Student: The target is a PAS domain-containing protein from Megasphaera elsdenii: MMSSILSHVTDGIILYAKGGAIYHINKRAASFLGIPVTTKNMRDIFPDWTEGSSPSFHETILQRPPYTLIANSDFFLMDSTSHYILTIRDVTELQRLEKISAINSPRRV

The starting design is a 78-residue minibinder: SEEEKEEFEKFKKKVVKELEKELEEVKKEVDLSDPESRRLVKIMTLLIMLAEDSENLMEKNFHLIVKKFQEVKKQALQ

Predicted complex (target, then binder):
Amino acid sequence: MMSSILSHVTDGIILYAKGGAIYHINKRAASFLGIPVTTKNMRDIFPDWTEGSSPSFHETILQRPPYTLIANSDFFLMDSTSHYILTIRDVTELQRLEKISAINSPRRV
Amino acid sequence: SEEEKEEFEKFKKKVVKELEKELEEVKKEVDLSDPESRRLVKIMTLLIMLAEDSENLMEKNFHLIVKKFQEVKKQALQ
């Protein structure tokens, strides 16, 4: 399947609760975001985070120099409580290549 | 403490290998043309990666991650 080529092997991953409490941050996420793996709450990472209104990540660009990152969140239910998983993909090189390719692309509108 | 780290790493490797087998079995059982099935399989994959990333200082999180994997597996097989 072509989806196996797009594995998440190099992604940063954060598992967290609806209120922002972090269960786990992998090493790549910590590196990409410049935070310790022991970070306890999404509010420590994203200042706009409020307990009543979690940001939705849908192909969301994060500028964390030297990285340009794309973030996506998803959720699953466990014991009637929503649990969230954030993936963070490094697209620094891909974005550079897309800018080069876009010089010759008809989709610039 | 060093002995505990080695024992946890051995245990973790065994569990992660079992979760990978379970994921492959789920992929064979579900209809991967269905977007919800693909979404749940993706979440299972991410949970395995988090389990593998766990260190002995976060051992209780390891067991929680494995529990979450099993719950997502149940949802995928419904």

Where do they meet?

Tutor: The binder's second and third helices lie against the target's strands. There the target offers a hydrophobic patch, including I13, L15, F76 and I85, bordered by H24, K27, D74 and M78. All structures and outcomes here are computed predictions, unconfirmed by experiment.

Student: The first trial is L50R. Binder L50 sits in helix 2, against target I13, L15 and H24. What happens?

Tutor: Predicted binding is much weaker, and no reliable pose emerges. Arginine probably brings a charge into a greasy patch with nothing to compensate it. The start remains the working design.

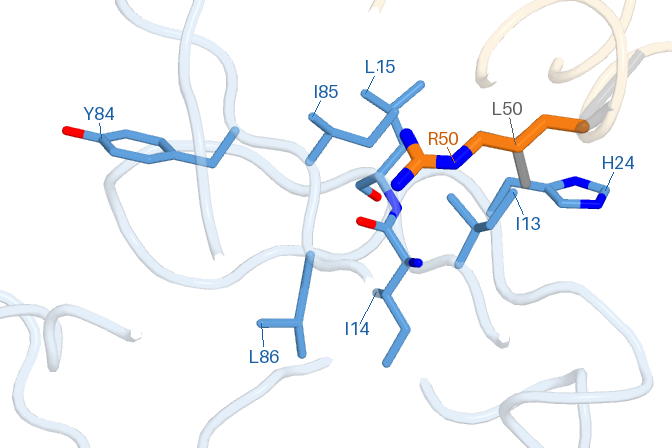
L50R overlaid on the earlier pose near target I13, L15 and H24, with the old side chain gray, the new one orange and target residues blue. Only one of the repeated predictions is pictured each time, with dashes for its possible hydrogen bonds; the text follows the consensus of the predictions, so the two can differ.

Student: What about M49F? This helix 2 methionine touches target H8, V9 and I13.

Tutor: It is expected to hurt. Phenylalanine keeps V9 and I13 but loses H8, and binder D53 loses its salt bridge to target K27. A rigid ring may fit less easily than a flexible chain.

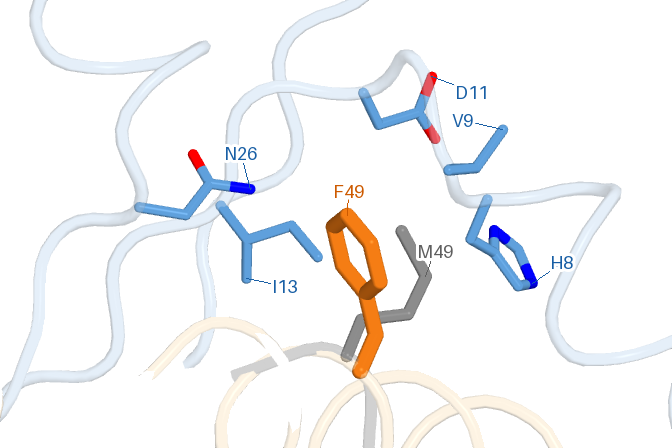
M49F beside target H8, V9 and I13.

Student: And R39K? In helix 2, R39 forms a salt bridge with target D74 and a hydrogen bond to the target's F75 backbone.

Tutor: The variant is predicted to bind worse. Lysine keeps the backbone bond but loses D74, which pairs with binder K42 instead, and the bridge from binder D53 to target K27 disappears. Arginine's broad tip probably serves both partners at once better than a single amine can.

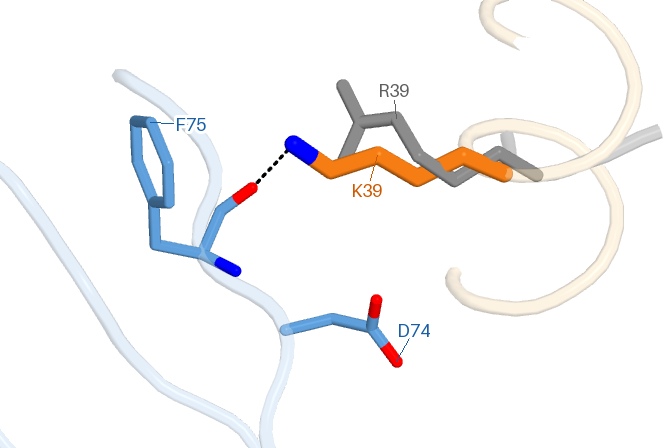
R39K with target D74 and F75.

Student: E55L changes a loop residue that forms a salt bridge with target K27. How does it fare?

Tutor: It is expected to be a far weaker binder, with no dependable placement on the target. Leucine cannot pair with lysine's charge, which suggests this bridge matters.

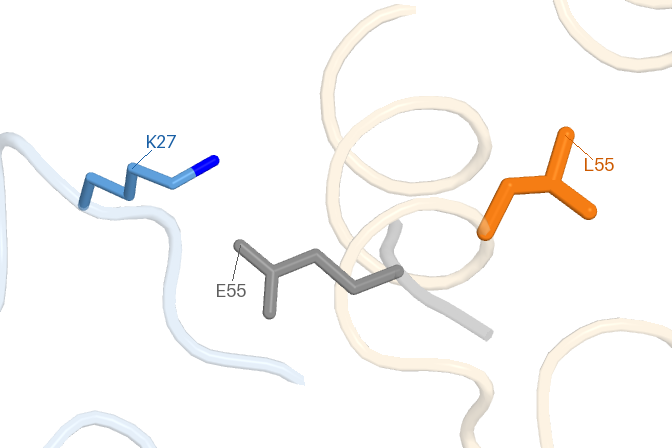
E55L overlaid on the earlier pose beside target K27.

Student: Then L46M, in helix 2, where leucine rests against target H8, I13, I85 and T87?

Tutor: That is predicted to be strongly deleterious, and the pose becomes uncertain. Both side chains are hydrophobic, so leucine's compact, branched shape may be what fits. The start is still the working design.

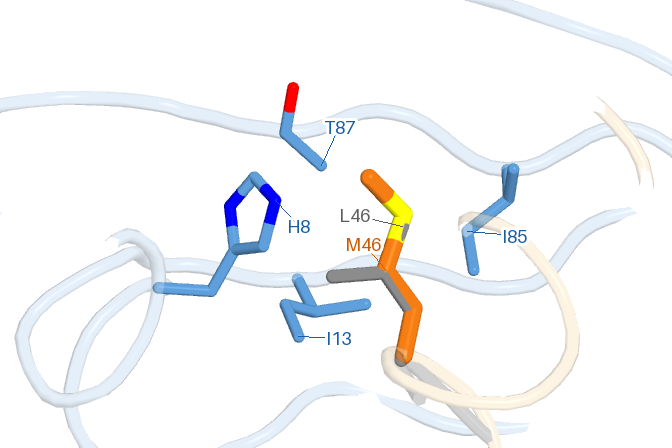
L46M among target H8, I13, I85 and T87.

Student: Next is M49E/K67E/E71W. Binder M49 touches target H8, V9 and I13, while K67 and E71, in helix 3, both touch target M78.

Tutor: Together they are expected to help, and this becomes the working design. Binder E49 only grazes target I13, E67 stays against M78, and W71 covers M78 and D79. The binder's L32 loses target M1, and its K42 and L46 lose H8. Tryptophan may add useful surface while removing an acid near target D79, but no single change can take the credit.

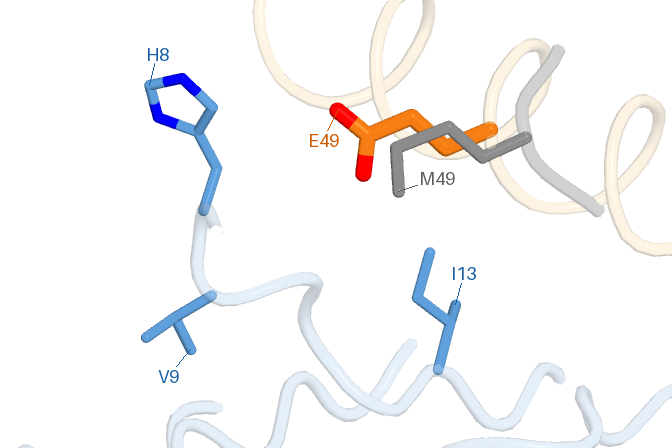
M49E with target H8, V9 and I13.

Student: What does N56Y do? That loop asparagine only brushes target K27.

Tutor: Predicted binding is weaker. Tyrosine finds no lasting partner on the target, although binder K68 gains a hydrogen bond to target H83. The contacts don't explain the decline.

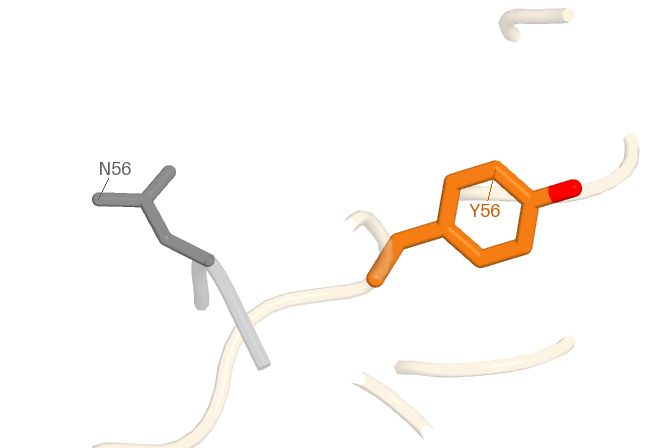
N56Y, with the old binder overlaid on the new pose and no target residue close enough to draw.

Student: And N56Y/K68M/W71E? Besides that loop position, it changes K68 in helix 3, which lies against target L15, F76, M78 and H83, and W71, on target M78 and D79.

Tutor: This combination is predicted to bind much worse. Binder Y56 now reaches target K27 and V37, but M68 loses F76 and E71 loses D79. Reduced coverage by helix 3 may contribute, though the changes can't be separated. The working design stands.

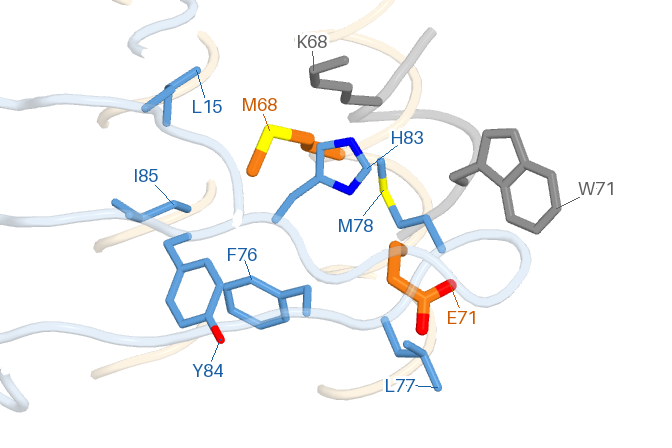
K68M and W71E near target L15, F76, M78 and H83.

Student: How about R39W/E55Q/N56D? Binder R39 holds target D74 and the F75 backbone, E55 pairs with target K27, and N56 lightly touches that same lysine.

Tutor: Predicted binding is far weaker, and the complex has no trustworthy pose. Removing the charges behind two salt bridges is a plausible cause, consistent with R39K and E55L, but each change's share is unknown.

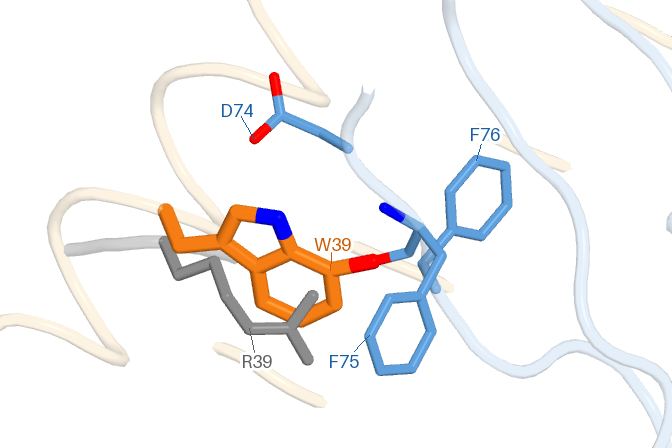
R39W near target D74, F75 and F76.

Student: In the working design, N61 of helix 3 lies against target H24. What comes of N61S?

Tutor: It is predicted to be deleterious. Serine hardly reaches H24, so asparagine's longer amide side chain may suit this polar edge better.

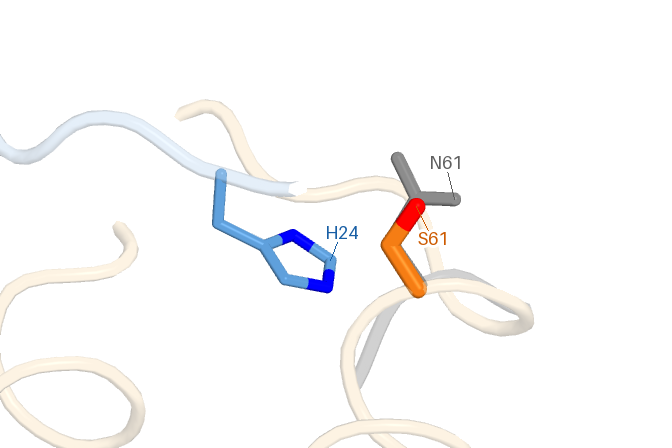
N61S beside target H24.

Student: Now I43L/L50I/K68E. In helix 2, I43 touches target D74 and F76, and L50 touches I13, L15 and H24. Binder K68 spans target L15, F76, M78 and H83.

Tutor: This is expected to be a much weaker binder, and it docks differently. Binder L43 moves to target H24, I50 to L15 and F76, and E68 to H24 and N26, with a hydrogen bond to H24. Reshaping two hydrophobic residues while reversing a charge probably spoils the original fit, though no one change is isolated.

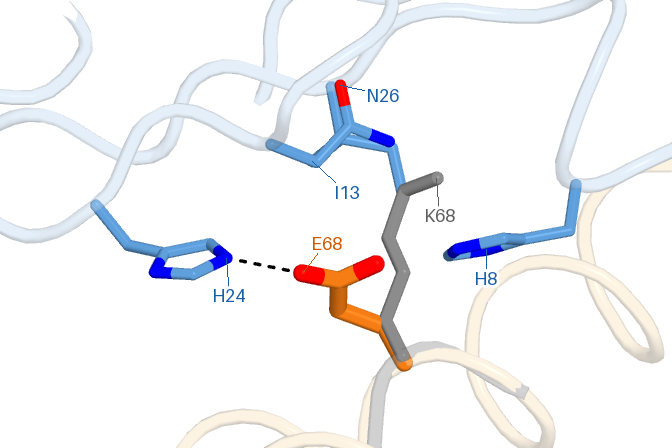
K68E near target H24 and N26, with the old binder overlaid on the new pose.

Student: What about L50F, replacing the leucine on target I13, L15 and H24 with an aromatic residue?

Tutor: It is expected to hurt badly, and no credible pose is found. Both phenylalanine and arginine are larger than leucine, so space may be limiting here, whatever the polarity.

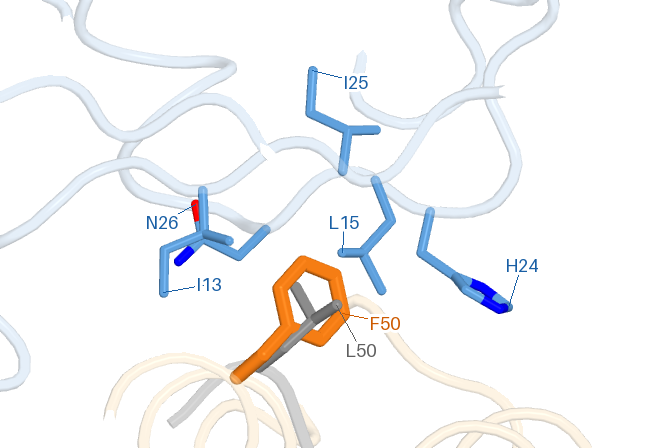
L50F among target I13, L15 and H24.

Student: And N61T, again at the asparagine touching target H24?

Tutor: Predicted binding is much weaker. Threonine still touches H24, while binder I65 loses that contact, which hardly explains so large a drop. Neither small hydroxyl residue seems to substitute for the amide, so the working design keeps N61.

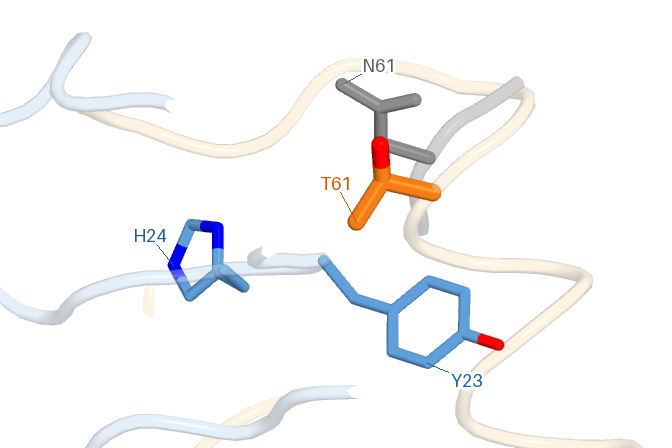
N61T near target Y23 and H24.

Student: I65T is one turn further along helix 3, where isoleucine also rests on target H24. What is predicted?

Tutor: The variant is expected to be a stronger binder and becomes the working design. Threonine makes only faint contact with H24. A smaller, more polar residue may sit more comfortably beside the histidine, but no new interaction confirms that.

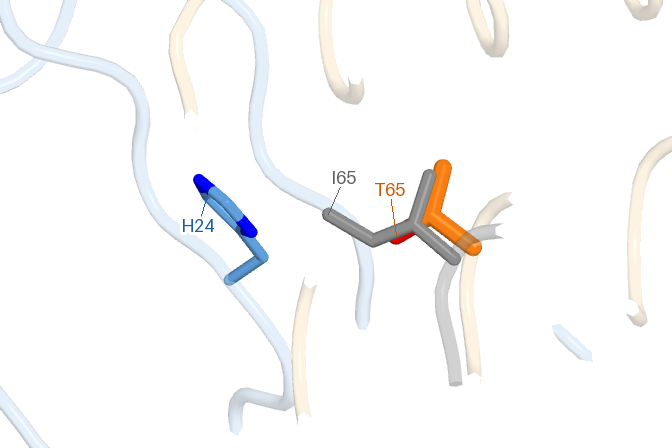
I65T beside target H24.

Student: How does Q70K fare? This helix 3 glutamine has no consistent contact with the target.

Tutor: It is predicted to be beneficial and is carried forward. Lysine has no regular target partner either, and binder I43 loses its contact with target D74. Any effect is probably indirect, since the contacts offer no explanation.

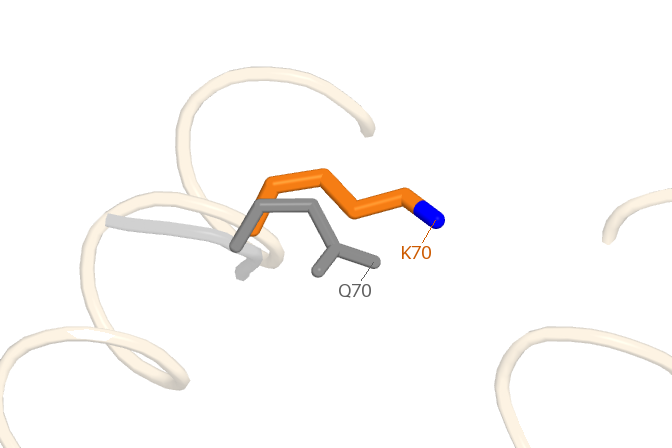
Q70K, with no target residue close enough to draw.

Student: And K68M alone, replacing the lysine against target L15, F76, M78 and H83?

Tutor: It is predicted to bind worse, and the pose shifts. Methionine gains target Y23 and I85 but loses M78. Binder K42 forms a salt bridge with target D11, yet binder R39 loses its packing on target D74 and its bond to the F75 backbone, and binder I43 leaves F76. Lysine's long stem and charged tip may hold the helices in a better position. The working design keeps K68.

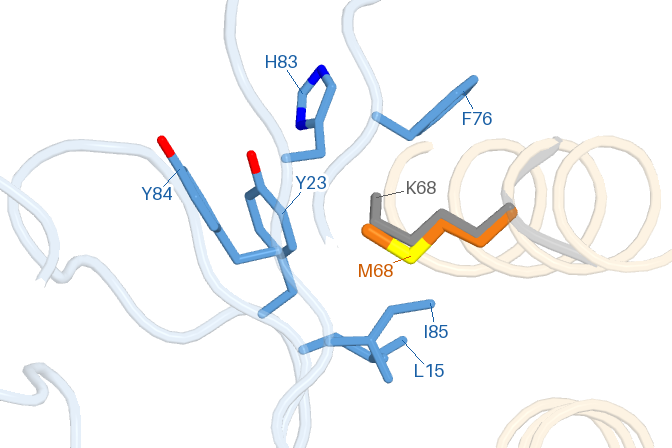
K68M near target L15, Y23, F76, H83 and I85, with the old binder overlaid on the new pose.

Student: Which design is best overall?

Tutor: The one carrying M49E/I65T/K67E/Q70K/E71W. It is expected to be a much stronger binder than the start, and its interface is modelled with confidence: SEEEKEEFEKFKKKVVKELEKELEEVKKEVDLSDPESRRLVKIMTLLIELAEDSENLMEKNFHLTVEKFKWVKKQALQ

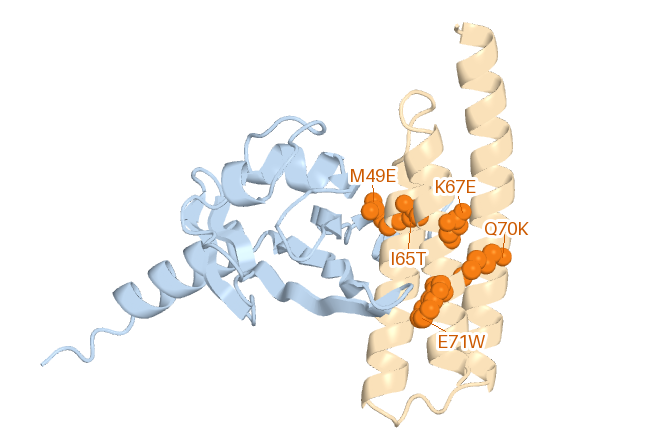
The final complex, with the target pale blue, the binder pale orange and side chains that differ from the start as orange spheres.

Student: So what does this target want from a binder?

Tutor: The predictions favor a closely fitted hydrophobic center, with binder L46 on target I13, I85 and T87, and binder L50 on I13, L15 and H24. The binder's I43, L47 and V72 gather around target F76, though none is tested alone.

Around that center they favor specific polar partners: binder R39 for target D74 and the F75 backbone, binder E55 and the untested D53 for target K27, and binder N61 near target Y23 and H24. Binder position 68 prefers lysine, lying across target L15, F76, M78 and H83, and 65 prefers threonine to isoleucine. Binder W71, over target L77, M78 and D79, is supported only together with E49 and E67, while K70 is favored without a clear structural reason.

The predictions argue against larger residues at binder position 50, methionine at 46 or 68, aromatics at 49 or 56, small hydroxyl residues at 61, and giving up the salt bridges at 39 and 55. Even swaps that look conservative, such as L46M and R39K, are expected to hurt.